# Sequence edits in a minibinder designed against archaeal DsrE

Target, sulfur reduction protein DsrE: MAKKTDYSKKSFLVIGTHGDEELEKATMTFACAGASTALGIRTKVFLTMNGVKLAQKGYAEKLKPVEGMAPVKQMMDAFLQSGGKIQVCIPCLESRGIDKNQFIDGVEFVNLMDFAAEAVDVDRVFTC

Starting binder, 64 residues: GSSERAEELIKKLQKLAEDIKKVFNKIFEADEEGGDSRELEEELKKLIREYFKVYAELIKVIKS

Modelled complex:
């Protein structure tokens, strides 16, 4: 008898560390997060380091798709439409000179203590 | 033909979706039991990458 996981009771935090300097990793962040939400898992993406760039207005739209993969913008949209949430690392945007008003609507800005508290509380932290 | 190609790709996507679900289950089981999930995480990434690769090919075939 196979064990059946109740995904609605699971939480997943996906860490995204790359922007356009590593398109495959940027794309996989949202591909993995989207797969998680498709299963019904409560999923957030925490964007840190260069990954914070991905949530800027107009940024993901300009990225060319990695060969054999869908565009990052499409992955992000699917993730958000499935109920996914995006968090942006405050120290990381400050160090890059990016104002909060440059970000798409609905992102949450979090400090490193907020991230640490959530990372302890979720069922799984994952980096793609 | 392209109809046969599309059916082949759809079957491949179905298998990949099943495998992805299995690996997610194994990762959560390993977490509950305190086991090592590093190999499972790499397998999950590989399967998800392959899924979207096949999906992109299917879209090309349908639109051709």
């Amino acid at each position: 008898m196979a064990k059946k996981t109740d995904y609605s009771k699971k939480s997943f935090l996906v860490i995204g560390t790359h922007g356009d300097e590593e398109l495959e990793k940027a794309t996989m962040t949202f591909a993995c997060a989207g797969a998680s939400t498709a299963l019904g898992i409560r999923t957030k993406v925490f964007l840190t380091m260069n990954g914070v760039k991905l949530a800027q207005k107009g940024y993901a739209e300009k990225l060319k798709p990695v060969e054999g993969m869908a565009p990052v913008k499409q992955m992000m949209d699917a993730f958000l439409q499935s109920g996914g949430k995006i968090q942006v690392c405050i120290p990381c945007l400050e160090s890059r000179g990016i104002d909060k008003n440059q970000f798409i609507d609905g992102v949450e800005f979090v400090n490193l203590m907020d991230f640490a508290a959530e990372a302890v509380d979720v069922d799984r932290v994952f980096t793609c | 033909g392209s109809s046969e190609r599309a059916e082949e790709l759809i079957k491949k996507l179905q298998k990949l979706a099943e495998d992805i679900k299995k690996v997610f289950n194994k990762i959560f089981e390993a977490d509950e039991e305190g086991g090592d999930s590093r190999e499972l995480e790499e397998e999950l990434k590989k399967l998800i990458r392959e899924y979207f690769k096949v999906y992109a090919e299917l879209i090309k075939v349908i639109k051709s």

The site on the target comprised helical residues, including Tyr7, Glu24, Met28 and the stretch from Ala31 to Leu39; strand residues Lys10 to Phe12 and Arg124 to Phe126; and loop residues, including Ile41 and Glu67 to Ala70. All structures and binding effects described here were computed, and none was measured.

Each variant was compared with the parent sequence, meaning the best design up to that point. The first parent sequence was the starting binder, which could not be placed reliably on the target.

## K21R

K21R, in the binder's first helix, was expected to leave affinity about the same. Arginine preserved the positive charge, and neither sequence had a well-defined binding mode from which to read contacts. The edit was not retained.

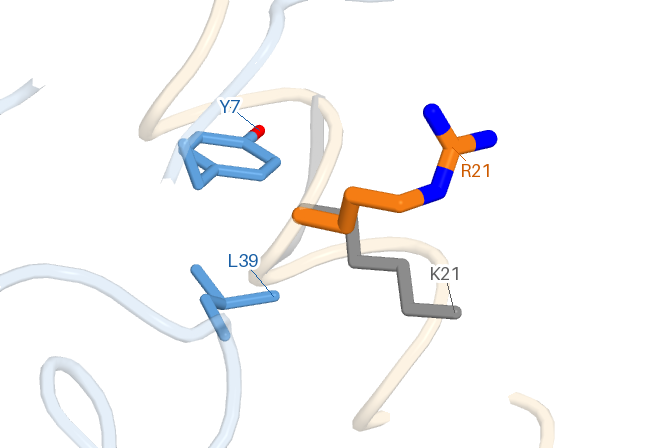
K21R near target Tyr7 and Leu39, with the old side chain in gray, the new one in orange and target residues in blue. Throughout, dashed lines are the polar contacts of just the one model drawn; only those that persist from model to model count as bonds in the text.

## E42A/R49K

No appreciable change in affinity was expected from E42A/R49K, both in the second helix. One edit removed a negative charge and the other exchanged two basic side chains. The binder's position remained uncertain, and the parent sequence stood.

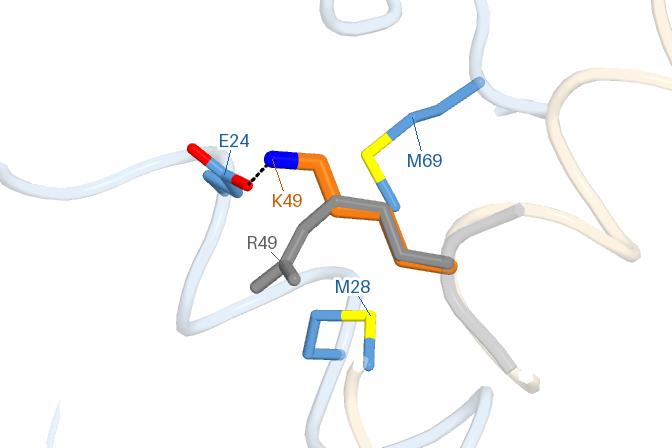
R49K with target Glu24, Met28 and Met69.

## N25D/K53M

N25D/K53M was expected to enhance affinity. The binder now adopted a defined position, with its Asp25, in the first helix, hydrogen-bonded to target Tyr7 and its Met53, in the second, grazing target Gly68 and Met69. A carboxylate is a good hydrogen-bond acceptor, and methionine may suit that uncharged patch better than lysine, but the two contributions could not be separated. Both edits were carried forward.

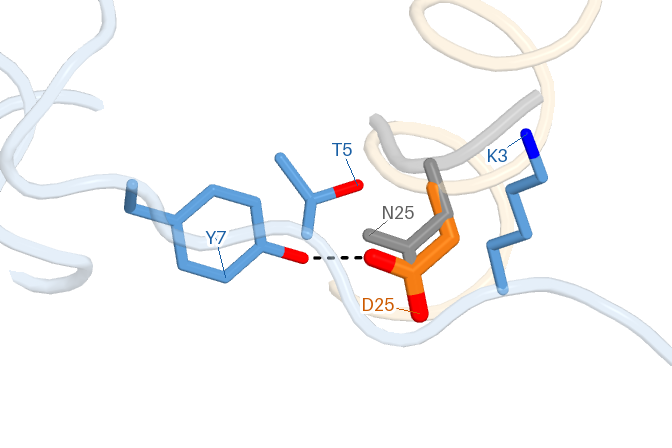
N25D with target Lys3, Thr5 and Tyr7.

## K21L/K45S

A large reduction in affinity was expected for K21L/K45S. Binder Lys21 had lain at the fringe of target Lys4, Tyr7 and Leu39, while binder Lys45, in the second helix, had rested against target Cys128. With both long, charged side chains replaced, the binding mode became uncertain. These modest contacts did not readily explain so large an effect, and the pair was discarded.

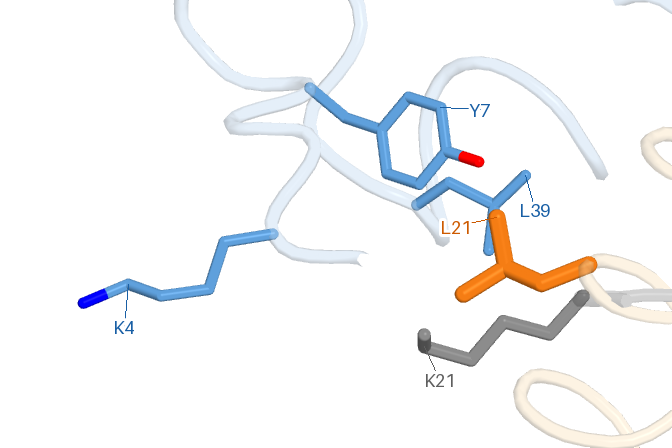
K21L with target Lys4, Tyr7 and Leu39.

## D25P/R49N

D25P/R49N was expected to reduce affinity sharply. Binder Asp25 had hydrogen-bonded to target Tyr7, and binder Arg49 had contacted target Met28 and formed a salt bridge with target Glu24. The variant could no longer be positioned with confidence. Proline tends to disrupt helices, and asparagine lacks arginine's charge and reach, so either edit could have been responsible. Neither was kept.

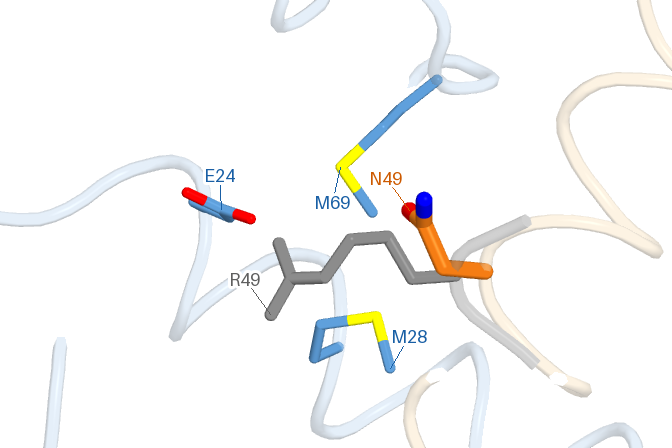
R49N with target Glu24, Met28 and Met69.

## A56H

With A56H, late in the second helix, expected affinity was essentially unchanged. Binder Ala56 had touched target Met69, and the larger histidine reached target Gly68 as well. The loop apparently had room for a ring without rewarding it, and the parent sequence was retained.

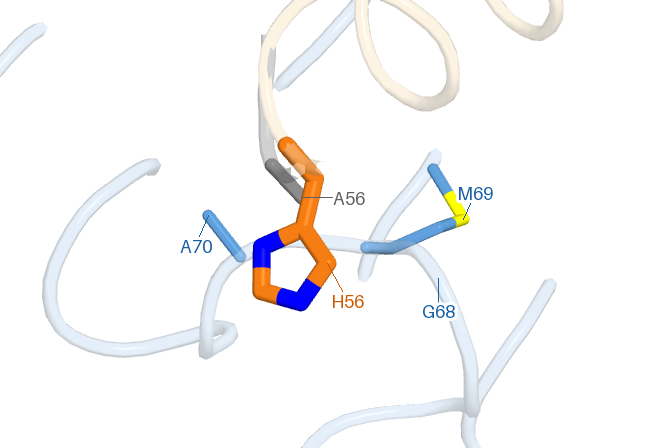
A56H with target Gly68, Met69 and Ala70.

## E41A/K45H

E41A/K45H was expected to have little effect on affinity. In the binder's second helix, Ala41 kept the contact with target Phe126 but lacked the salt bridge from Glu41 to target Arg124. Binder His45 exchanged the lysine's contact with target Cys128 for packing against target Glu24 and Met28, with a hydrogen bond to the former. Several nonpolar contacts elsewhere also shifted. Gains and losses may have cancelled, and the pair was not adopted.

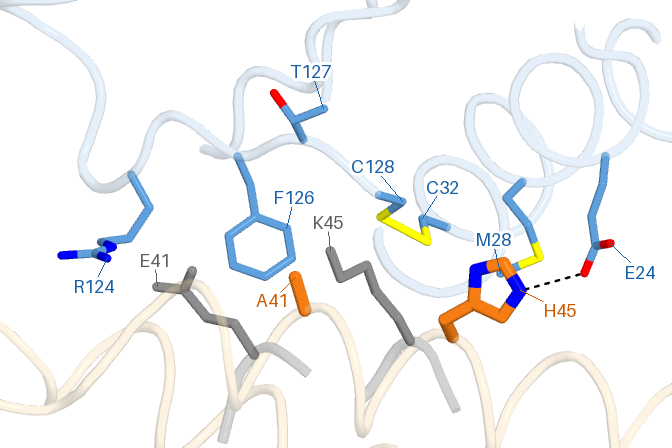
K45H and E41A with target Glu24, Met28, Arg124, Phe126 and Cys128.

## F24H/R49M

Lower affinity was expected for F24H/R49M. Binder Phe24, in the first helix, had nestled among target Phe12, Ser36, Leu39 and Ile41, a largely nonpolar surface that probably suits histidine less well. Methionine at binder position 49 could not reproduce the salt bridge to target Glu24. No dependable arrangement of the complex emerged, and both edits were dropped without their effects being distinguished.

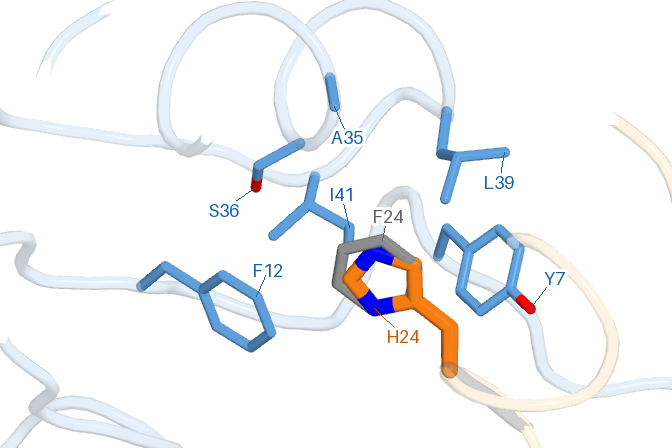
F24H with target Phe12, Ser36, Leu39 and Ile41.

## I27E/F28W

I27E/F28W, at adjacent positions in the first helix, was expected to reduce affinity. Binder Ile27 had leaned on target Arg124, and binder Phe28 had fitted among target Thr5, Tyr7, Lys10 and Ile41. Although glutamate could in principle pair with the arginine, the variant had no clear binding mode. Lost nonpolar packing or crowding by tryptophan might account for this. The parent sequence stood.

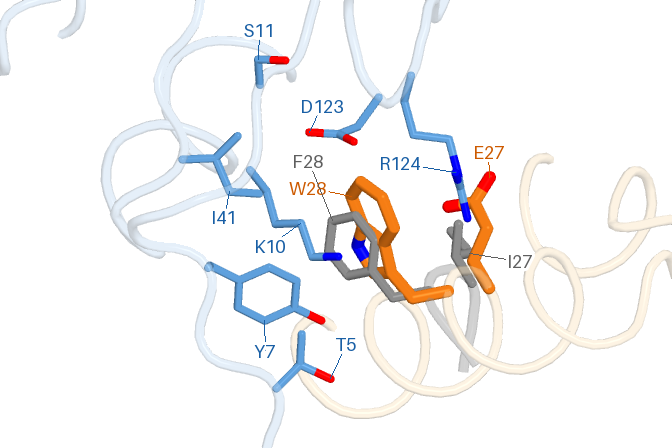
F28W and I27E with target Thr5, Tyr7, Lys10, Ile41 and Arg124.

## E32H

On its own, E32H was expected to reduce affinity. Binder Glu32, at the end of the first helix, had only brushed target Lys3, yet histidine left the binder's placement in doubt. That slight contact explained little, although a negative charge may be useful near the target's lysine-rich amino terminus. Glutamate was kept.

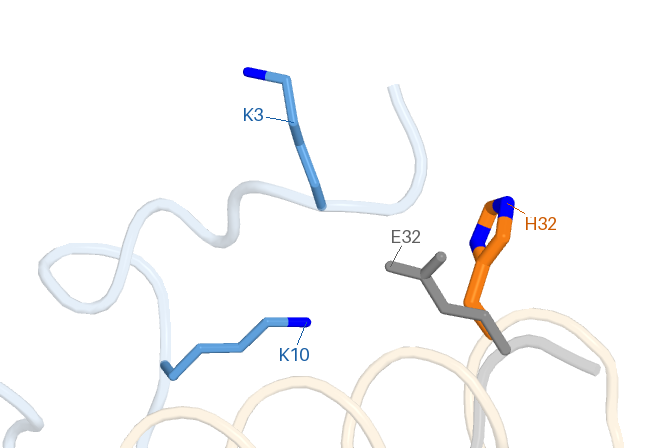
E32H with target Lys3 and Lys10.

## D25I/F28Y

The D25I/F28Y variant was expected to lose affinity, and it was not carried forward. Isoleucine could not supply the side-chain hydrogen bond from binder Asp25 to target Tyr7. Tyrosine added a hydroxyl where binder Phe28 had been surrounded by target Thr5, Tyr7, Lys10 and Ile41, possibly without a partner for it. The complex was too poorly defined to show which mattered.

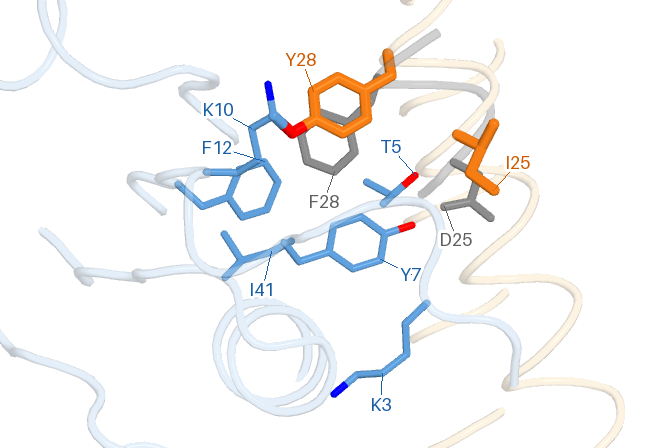
F28Y and D25I with target Thr5, Tyr7, Lys10 and Ile41.

## I27L/R49K

Enhanced affinity was expected from I27L/R49K. Binder Leu27 made a backbone hydrogen bond to target Arg124, where isoleucine had simply packed. Binder Lys49 preserved the salt bridge to target Glu24 and the contact with target Met28. Elsewhere, binder Phe28 reached target Asp123 and binder Glu32 paired with target Lys10, while binder Asp31 lost its salt bridge to target Arg124.

These changes suggested a small reseating of the first helix. The earlier neutral result with R49K involved another edit and an unplaced binder, so it could not apportion the credit. This variant became the parent sequence.

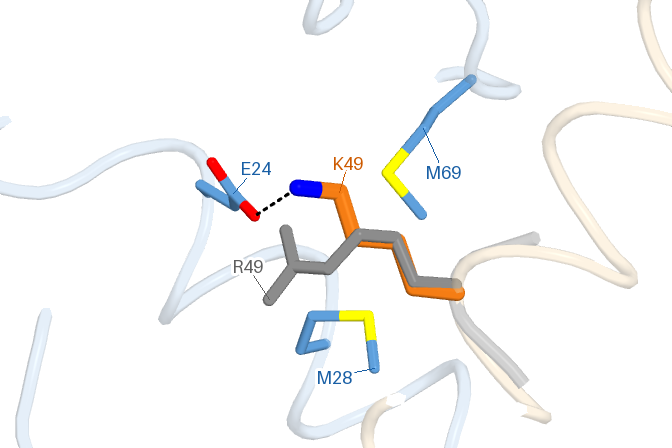
R49K with target Glu24, Met28 and Met69.

## L27Q/M53H

L27Q/M53H was expected to reduce affinity. Binder Gln27 lost the backbone hydrogen bond to target Arg124 and only skimmed that residue, Phe12 and Phe126. Binder His53 engaged the target loop more closely than methionine had, hydrogen-bonding to the backbones of Glu67 and Gly68. However, binder Lys21, Glu32 and Glu41 lost polar interactions with target Tyr7, Lys10 and Arg124, respectively. The scattered losses seemed to outweigh the local gain, and the pair was rejected.

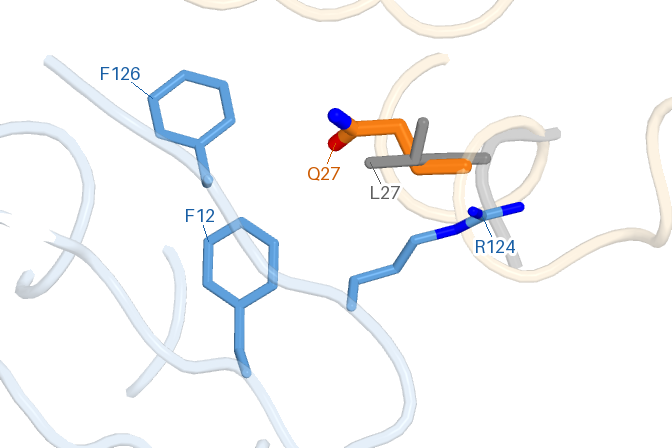
L27Q with target Phe12, Arg124 and Phe126.

## A30S

Expected affinity was about the same after A30S, in the first helix. Binder Ala30 had made marginal contact with target Arg124, and serine made no persistent contact, although binder Phe52 gained one with target Met69. Position 30 appeared peripheral, and alanine was retained.

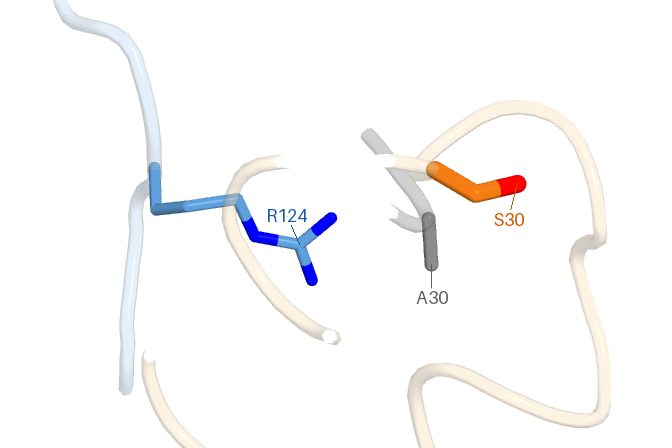
A30S with target Arg124.

## K21F

K21F was expected to reduce affinity greatly. In this parent sequence, binder Lys21 lay against target Tyr7 and formed a backbone hydrogen bond with it. With phenylalanine, no binding mode could be assigned confidently. Together with the earlier leucine-containing variant, this suggested that a hydrophobic side chain was a poor substitute for flexible, charged lysine here. The edit was discarded.

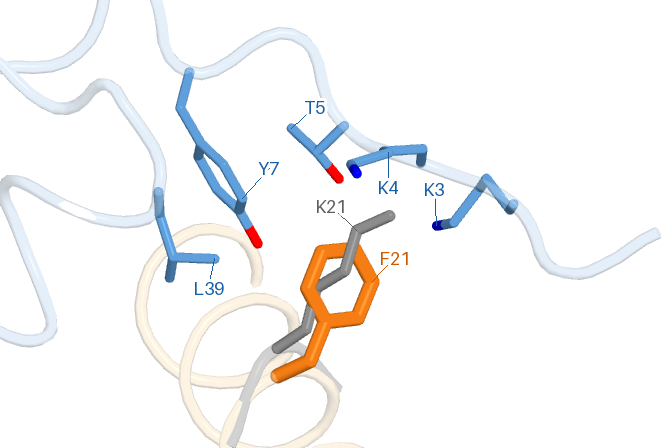
K21F with target Lys4, Tyr7 and Leu39.

## I48V/A56H

A gain in affinity was expected for I48V/A56H. In the middle of the binder's second helix, Val48 kept the isoleucine's contacts with target Met28, Ala31 and Cys32 but no longer reached target Ala35. Binder His56 sat against target Gly68, which alanine had only grazed in this parent sequence.

Because A56H alone had been neutral on an earlier parent sequence, the smaller valine may have helped the helices settle together, though it was never tested alone. Both edits were carried forward.

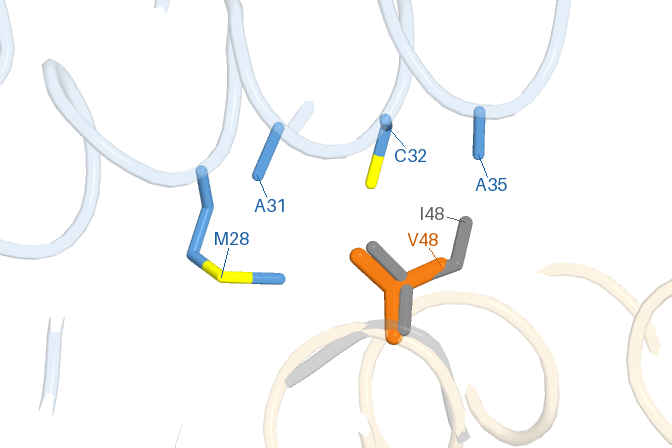
I48V with target Met28, Ala31, Cys32 and Ala35.

## F24A

F24A was expected to reduce affinity. Binder Phe24 had contacted target Phe12, Ala35, Ser36, Leu39 and Ile41, whereas alanine touched only target Tyr7. Binder Phe28 shifted from target Asp123 and Arg124 toward target Thr5 and Phe12, and binder Asp31 regained its salt bridge to target Arg124. These adjustments apparently could not compensate for the vacated hydrophobic patch, so phenylalanine was kept.

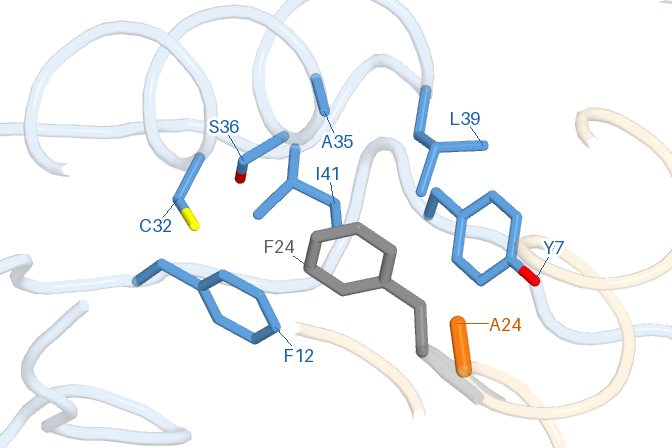
F24A with target Tyr7, Phe12, Ala35, Ser36, Leu39 and Ile41.

## K45Y

K45Y was expected to enhance affinity substantially. Binder Lys45 had contacted target Phe126 and Cys128 and hydrogen-bonded to the backbone of target Thr127. Tyrosine instead lay against target Met28 and Phe126 and hydrogen-bonded to target Glu24. Its ring and hydroxyl plausibly matched a nonpolar surface with an acidic edge. Histidine, tested alongside E41A, had also reached Glu24 and Met28 but had not contacted Phe126. K45Y was adopted.

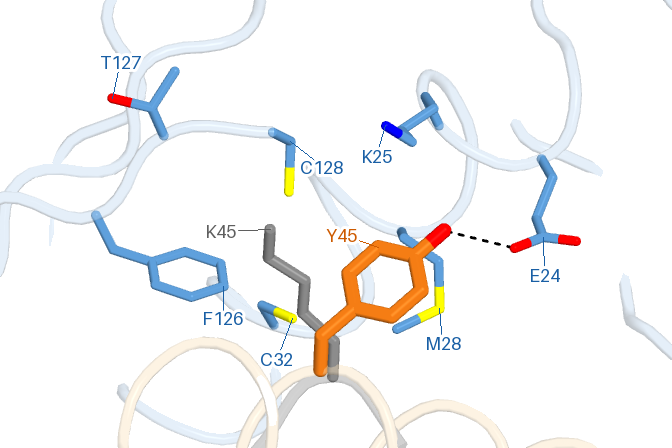
K45Y with target Glu24, Met28, Phe126, Thr127 and Cys128.

## The final design and the target's preferences

The best design overall carried N25D/I27L/K45Y/I48V/R49K/K53M/A56H. It had a confidently modelled interface and was expected to have far higher affinity than the starting binder.

Final binder: GSSERAEELIKKLQKLAEDIKKVFDKLFEADEEGGDSRELEEELYKLVKEYFMVYHELIKVIKS

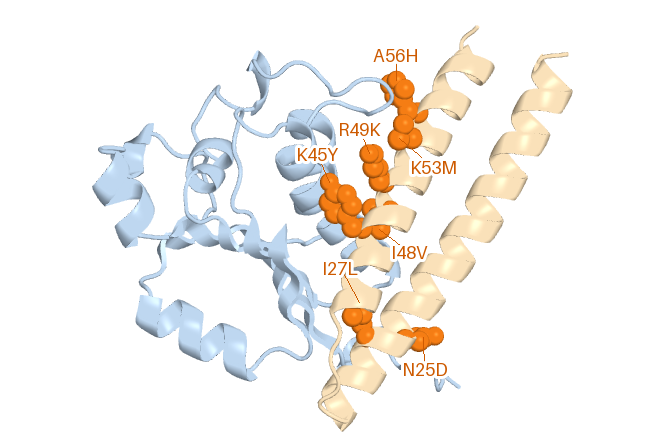
The final complex, with the target in pale blue, the binder in pale orange and side chains differing from the start as orange spheres.

On the binder's first helix, the predictions favored a large hydrophobic residue, Phe24, against target Phe12, Leu39 and Ile41, and Phe28 between target Tyr7, Lys10, Ile41 and Arg124. Around these rings they favored binder Lys21 beside target Tyr7, the acceptor Asp25 for target Thr5 and Tyr7, nonpolar Leu27 against target Arg124, and acidic Glu32 opposite target Lys10.

On the second helix, they favored binder Tyr45, which combined aromatic packing with a hydrogen bond to target Glu24, and basic Lys49 for the same glutamate. Compact Val48 covered target Met28, Ala31 and Cys32. Binder Glu41 and Leu44 contacted target Phe126, binder Phe52 contacted target Ala31 and Met75, and binder His56 met the target loop at Gly68 and Met69.

Single edits argued against phenylalanine at binder position 21, alanine at 24 and histidine at 32. With less certainty, paired edits disfavored proline or isoleucine at 25, polar residues at 27, larger aromatics at 28 and loss of the positive charge at 49.